# Mutating a nanobody against EthD

An aspartate sits in a loop just beyond one of the strands of EthD, the ethyl tert-butyl ether degradation protein from Pseudomonadota. It offers a binder both a negative charge and backbone hydrogen bonds. The binder here is a 118-residue nanobody, numbered sequentially along its chain rather than by an antibody scheme.

Target sequence: MINLTVLYPQPDDVEKFESDYADHIKLFHKRTGLPNDVKPYTVTRFAHGPQGKPPYYLMFSMPFDSAEALELAMTSPGMQAVAADVNRISTWGAPTVLIGQSD

Starting nanobody: QVQLQESGGGLVQAGGSLRLSCAASGTTFGIFYMGWYRQAPGKERELVAGITSDGSTYYADSVKSRFTISRDNAKNTVYLQMNSLKPEDTAVYYCAALSFGYRVSAYWGQGTQVTVSS

All structures and binding effects below are computed, so however plausible they seem, they remain predictions.

The aspartate is target Asp65. The nanobody's CDR3 loop lies against it and the neighboring strand, CDR1 and CDR2 meet the region around target Thr32 and Pro77, and the framework covers target Glu68 and Leu72. Each round mutates the incumbent, the best design so far.

## Round 1: D54W and L98M

In CDR2, Asp54 forms a salt bridge with target Arg31. In CDR3, Leu98 rests on the target helix bearing Ala69, Leu72 and Ala73. Predicted binding is far weaker with these mutations, and the starting design stays. No reliable pose emerges, so contacts cannot show which mutation is responsible.

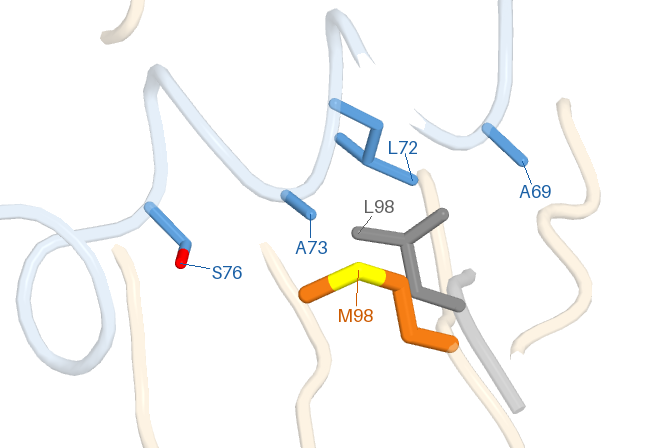
L98M beside target Ala69, Leu72, Ala73 and Ser76, with the old side chain gray, the new one orange and target residues blue. Here and below, any dashes link polar atoms that lie close in one sampled model; the text follows the consensus of the predictions, so the two can differ.

## Round 2: F100Y and R103G

Both mutations fall in CDR3. Phe100 contacts target Phe28, Thr32, Leu34 and Pro40, while Arg103 lies along target Met1, Pro63 and Phe64 and forms a salt bridge with Asp65. The variant is predicted to bind more tightly and becomes the incumbent.

Tyr100 lies on target Leu34, Pro35, Val38 and Pro40. Gly103 hardly reaches the target, but the binder's Thr52 and Tyr102 gain contacts. The salt bridge appears dispensable, and glycine's flexibility may help the loop settle, though either mutation could supply the gain.

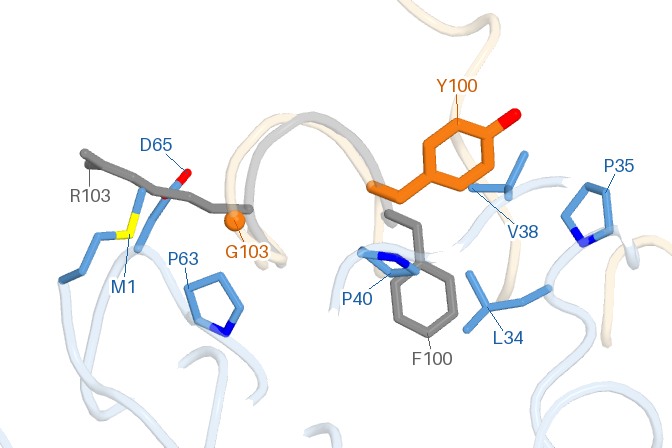
F100Y and R103G with target Met1, Leu34, Pro35, Val38, Pro40, Pro63 and Asp65.

## Round 3: V104W and S105K

Val104 in CDR3 touches target Phe64 and pairs its backbone with Pro63 and Asp65. Ser105 hydrogen-bonds to that same aspartate. The mutations are predicted to impair binding severely and are dropped.

Trp104 reaches many more target residues, from Phe28 to Ala73, while the binder's Thr52 and Tyr100 lose contacts, which suggests crowding. Lys105 rests against target Asp65 without forming a salt bridge or replacing the hydrogen bond.

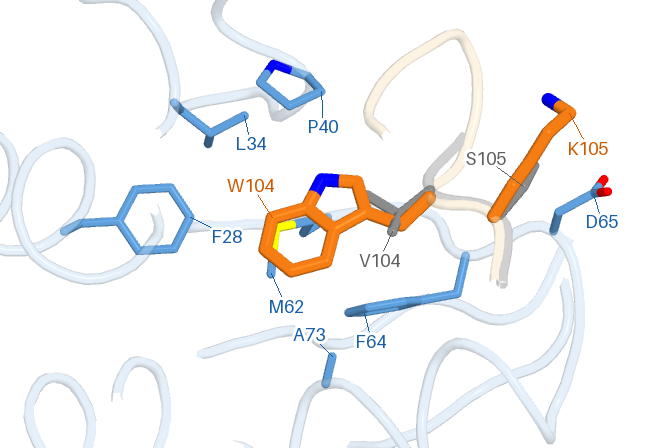
V104W and S105K with target Phe28, Leu34, Pro40, Met62, Phe64, Asp65 and Ala73.

## Round 4: D54N and V104I

In the incumbent, Asp54 only grazes target Lys30, and Val104 sits on target Phe64. Predicted binding is stronger, so both mutations are carried forward.

Asn54 hydrogen-bonds to the backbone of target Lys30, plausibly because its amide can donate where aspartate cannot. Ile104 keeps the backbone pairing, and its extra carbon extends the packing to target Pro40 and Met62. Either change could account for the gain.

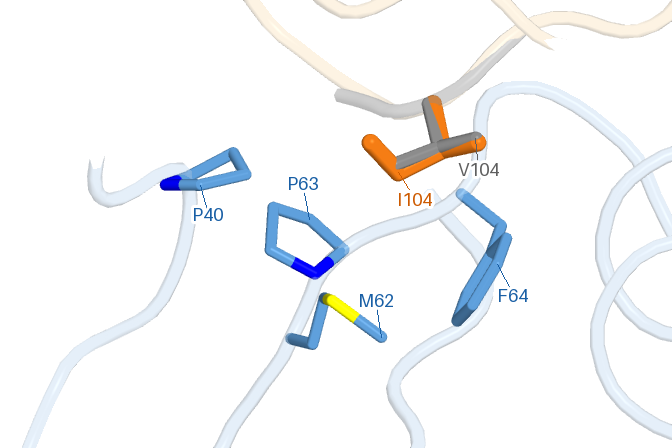
V104I with target Pro40, Met62, Pro63 and Phe64.

## Round 5: Y33W and Y58F

Tyr33 in CDR1 covers target Ser76 and Pro77. Tyr58 in CDR2 also touches that proline and hydrogen-bonds to the backbone of target Arg31. Predicted binding is about the same, and the incumbent stays.

Both new rings still meet target Pro77. Aromatic packing on the proline may matter more than the lost hydrogen bond.

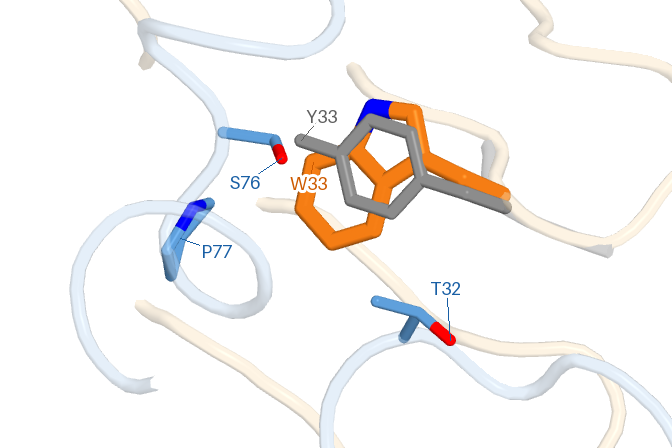
Y33W with target Thr32, Ser76 and Pro77.

## Round 6: Y33N, S56V, L98M and I104V

Tyr33 lies on target Ser76 and Pro77, and Ser56 in CDR2 brushes target Lys30. Leu98 covers target Leu72 and Ala73, and Ile104 fills the patch of target Pro40, Met62 and Phe64. This variant is far inferior by the score and is discarded.

Asn33 trades its packing for a hydrogen bond to the backbone of target Thr32, and Val104 no longer reaches target Pro40. Val56 and Met98 keep similar contacts. Lost nonpolar packing is a plausible cause.

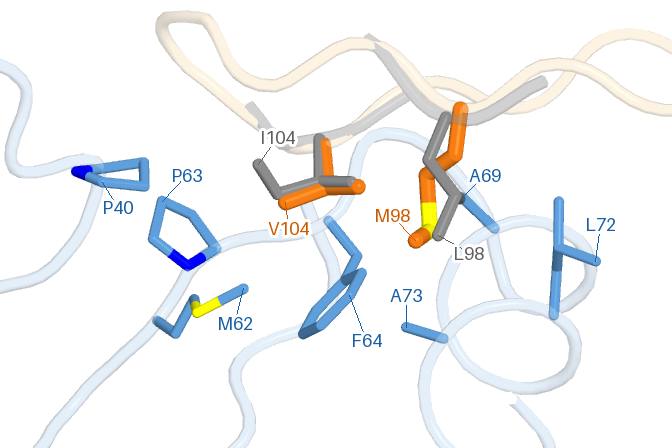
I104V and L98M with target Pro40, Met62, Pro63, Phe64, Ala69, Leu72 and Ala73.

## Round 7: S53L, Y58N, Y100N and I104N

Ser53 in CDR2 hydrogen-bonds to the backbone of target Gly33. Tyr58, Tyr100 and Ile104 cover target Pro77, the Leu34 loop and the Phe64 patch, respectively. Predicted binding is much weaker, leaving the incumbent in place.

Leu53 lies on target Gly33 and Leu34, and Asn58 and Asn104 make new hydrogen bonds, but Asn100 scarcely reaches the target. Polar bonds probably cannot repay the loss of three large side chains from greasy surfaces.

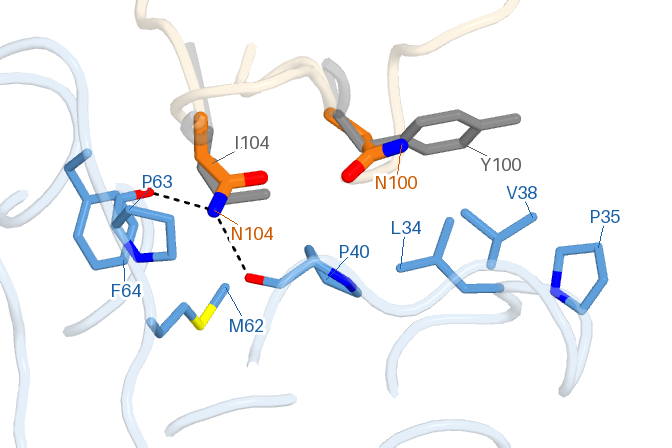
I104N and Y100N with target Leu34, Pro35, Val38, Pro40, Met62, Pro63 and Phe64.

## Round 8: F32Y and Y102P

Phe32 in CDR1 spans target Thr32, Gly33 and Leu34, and Tyr102 in CDR3 leans on target Met1. The score is essentially level, so neither mutation is kept.

Tyr32 reproduces the phenylalanine's contacts. Pro102 largely lets go of target Met1, which suggests that this contact contributes little.

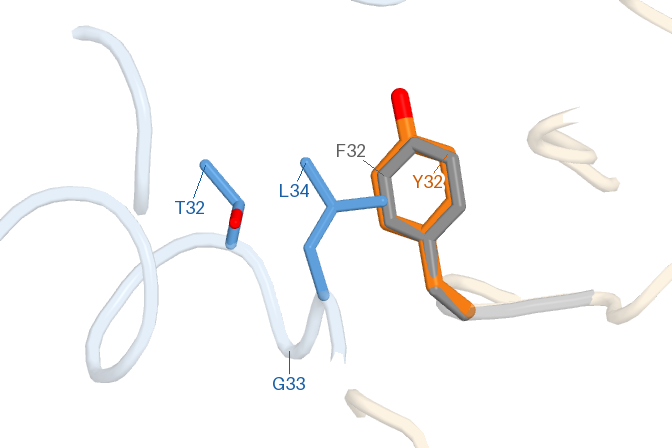
F32Y with target Thr32, Gly33 and Leu34.

## Round 9: F32S and S105G

These mutations remove the Phe32 ring from target Thr32, Gly33 and Leu34, and the Ser105 hydroxyl from target Asp65. The variant is predicted to bind far more weakly and is set aside.

Ser32 retains only target Gly33, and Gly105 loses the hydrogen bond. Either loss could explain the drop.

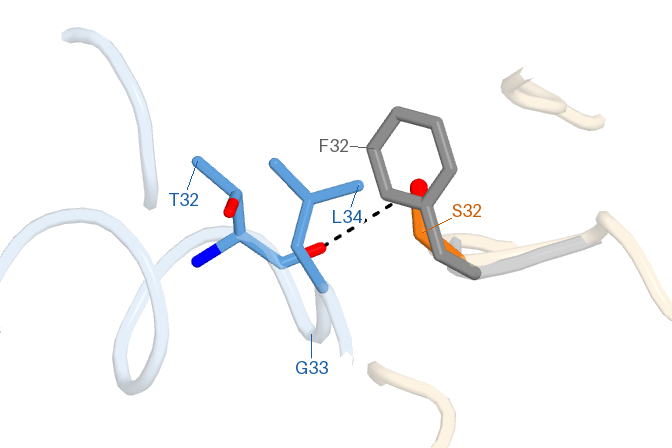
F32S with target Thr32, Gly33 and Leu34.

## Round 10: T52H, L98Y, Y100F and I104M

Thr52 in CDR2 sits against target Thr32 and Gly33. Leu98, Tyr100 and Ile104 rest on the target's Leu72 helix, Leu34 loop and Phe64 patch. Together the mutations are predicted to impair binding greatly, and the incumbent holds.

The model yields no trustworthy pose. Phe100 was accommodated in the starting design, so suspicion leans toward the other three.

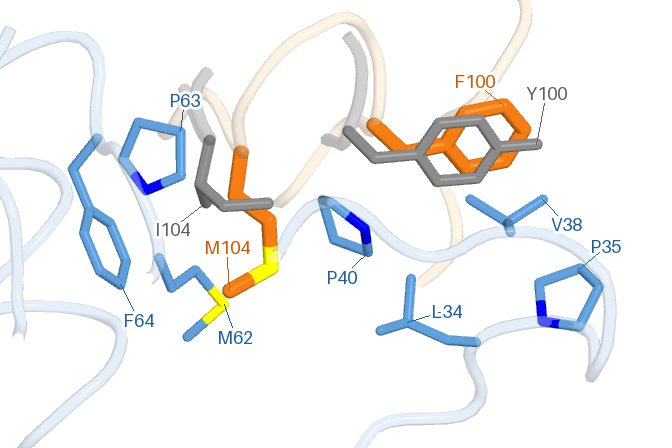
I104M and Y100F with target Leu34, Pro35, Val38, Pro40, Met62, Pro63 and Phe64.

## Round 11: T52W and A106M

Two small side chains grow: Thr52, against target Thr32 and Gly33, and Ala106 in CDR3, against target Ala69 and Leu72. Predicted binding is far weaker, and both mutations are dropped.

Trp52 meets target Ser76 instead, and Met106 exchanges target Leu72 for Glu68. The binder's Phe32 loses hold of target Thr32 and Gly33. Bulk at these positions probably pushes neighbors out of place.

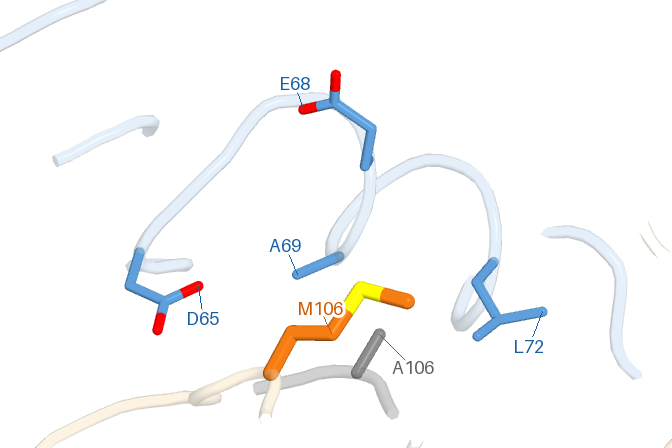
A106M with target Asp65, Glu68, Ala69 and Leu72.

## Round 12: F32M, Y100G, G103S and I104V

Phe32 and Tyr100 both touch the target's Leu34 loop, Gly103 skims target Asp65, and Ile104 occupies the Phe64 patch. By the score the variant is greatly inferior, so the incumbent remains.

Ser103 gains a hydrogen bond to target Asp65, and Val104 keeps the patch. However, Met32 loses target Gly33 and Gly100 leaves the loop almost bare. Removing both rings is the likeliest cost.

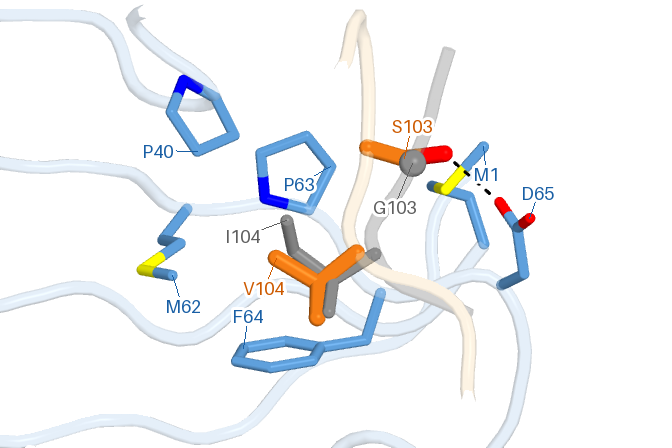
I104V and G103S with target Met1, Pro40, Met62, Pro63, Phe64 and Asp65.

## Round 13: T28I, M34T, S56I and Y102R

The binder's Thr28 and Met34, both in CDR1, make no lasting target contact. Ser56 brushes target Lys30, and Tyr102 leans on target Met1. These mutations are predicted to improve binding, and all four enter the incumbent.

The new residues' own contacts are much like the old ones and do not explain the gain. It may be indirect: Tyr58 adds packing and a hydrogen bond with target Arg31, and framework Trp108 now lies against target Glu68.

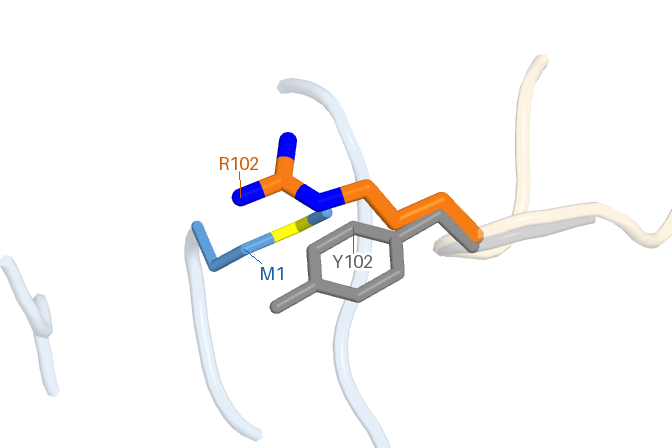
Y102R with target Met1.

## Round 14: F32I, Y33N, I104L and A106L

Phe32 and Tyr33 cover the target's Leu34 loop and Pro77, Ile104 sits in the Phe64 patch, and Ala106 meets target Ala69 and Leu72. The variant is predicted to bind much more weakly and is not kept.

The pose shifts. Ile32 retains only target Leu34, Asn33 moves to target Leu72, and Leu106 reaches target Glu68. Leu104 preserves its contacts, so the missing rings or the bulk at 106 seem likelier causes.

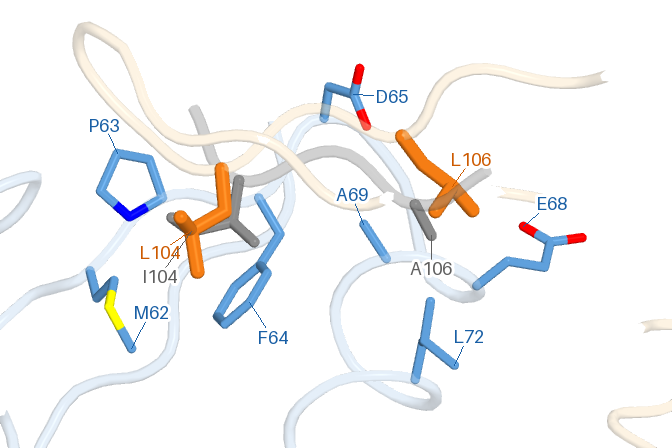
I104L and A106L with target Met62, Pro63, Phe64, Asp65, Glu68, Ala69 and Leu72.

## Round 15: N54Q and Y100W

Asn54 hydrogen-bonds to the backbone of target Lys30, and Tyr100 lies on target Leu34, Pro35 and Val38. Predicted binding hardly changes, and the incumbent stays.

Gln54 bonds to the backbone of target Gly33 instead, while Trp100 covers the same three residues as tyrosine. Each appears to do its predecessor's job.

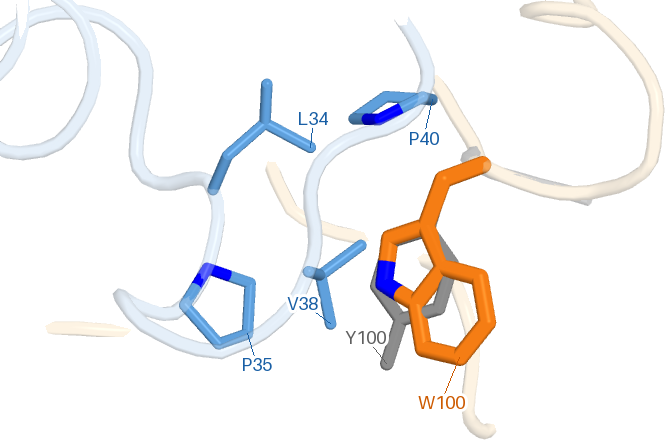
Y100W with target Leu34, Pro35, Val38 and Pro40.

## Round 16: Y33V and Y58H

Tyr33 rests on target Ser76 and Pro77. Tyr58 hydrogen-bonds to target Arg31 and packs against it, Pro77 and Gly78. Predicted binding is weaker, so the tyrosines remain.

Val33 only grazes target Thr32, and His58 keeps just target Pro77. Since tryptophan and phenylalanine were tolerated here in round 5, large, mostly nonpolar rings seem to suit this surface.

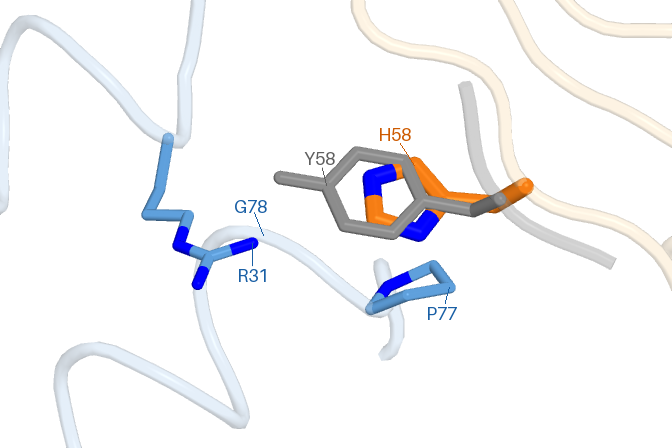
Y58H with target Arg31, Pro77 and Gly78.

## Round 17: I28T and F32Y

Ile28 has no stable contact with the target, and Phe32 spans target Thr32, Gly33 and Leu34. The variant ties with the incumbent by the score and does not replace it.

Thr28 stays clear of the target, and Tyr32 again matches phenylalanine. This suggests that Ile28 contributed little in round 13.

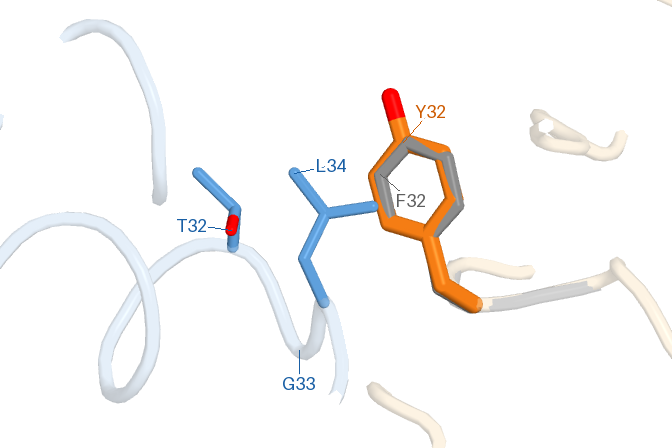
F32Y with target Thr32, Gly33 and Leu34.

## Round 18: N54D, L98I, I104H and S105A

Asn54 and Ser105 hydrogen-bond to target Lys30 and Asp65, respectively. Leu98 covers target Leu72 and Ala73, and Ile104 fills the Phe64 patch. The mutations are predicted to impair binding sharply and are discarded.

Asp54 and Ala105 lose both hydrogen bonds. Ile98 and His104 keep their contacts, although histidine brings polar atoms into a nonpolar patch. Several costs may add up.

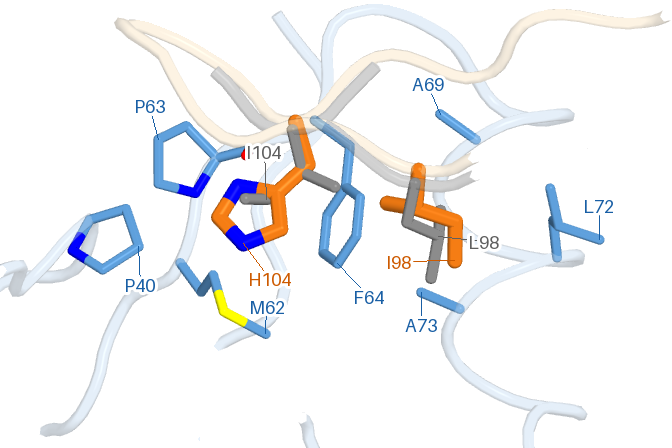
I104H and L98I with target Pro40, Met62, Pro63, Phe64, Ala69, Leu72 and Ala73.

## Round 19: Y58N, I104M, S105D and A106T

Tyr58 bridges target Arg31 and Pro77, while Ile104, Ser105 and Ala106 hold target Phe64, Asp65 and Ala69. Predicted binding is far weaker, and the incumbent stands.

The nanobody adopts a different pose. Asn58 lands on target Val38, Met104 meets target Thr32 and Met79, and positions 105 and 106 lose steady contact. Repulsion between the new Asp105 and target Asp65 may contribute.

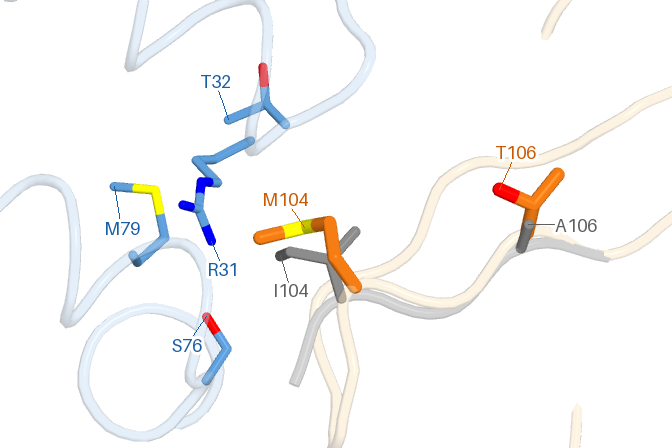
I104M and A106T, with the old binder laid onto the new pose, beside target Arg31, Thr32, Ser76 and Met79.

## What EthD asks of a binder

The best design is the incumbent from round 13. It carries T28I, M34T, D54N, S56I, F100Y, Y102R, R103G and V104I, and it is predicted to bind far more tightly than the starting nanobody, with a confidently modelled interface.

Final nanobody: QVQLQESGGGLVQAGGSLRLSCAASGTIFGIFYTGWYRQAPGKERELVAGITSNGITYYADSVKSRFTISRDNAKNTVYLQMNSLKPEDTAVYYCAALSYGRGISAYWGQGTQVTVSS

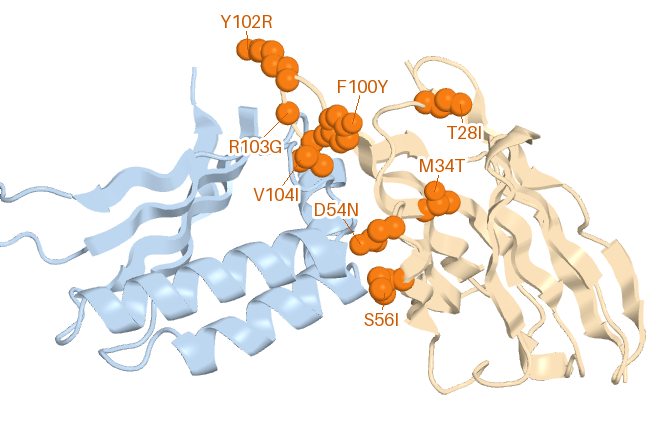
The final complex, with the target pale blue, the binder pale orange and side chains that differ from the start as orange spheres.

Because mutations always came in groups, preferences at single positions are inferences. The predictions favor a CDR3 that pairs its backbone with target Pro63 and Asp65. Position 104 suits a compact, branched hydrophobe, preferably isoleucine, against target Pro40, Met62 and Phe64. Serine at 105 supplies a hydrogen bond to target Asp65, and every variant replacing it has much weaker predicted binding. Glycine serves at 103, with no salt bridge needed.

The predictions also favor aromatic rings at binder positions 32 and 100, against the target's Leu34 loop, and at 33 and 58, around target Pro77. An amide at 54 can bond to the target's backbone. Leucine at 98 and the framework's Tyr37 and Trp108 cover target Leu72, while positions 28 and 102 appear permissive.

The changes to avoid, according to the predictions, are replacing those rings with small or nonaromatic residues, enlarging Thr52 or Ala106, and placing a polar or very bulky side chain at 104.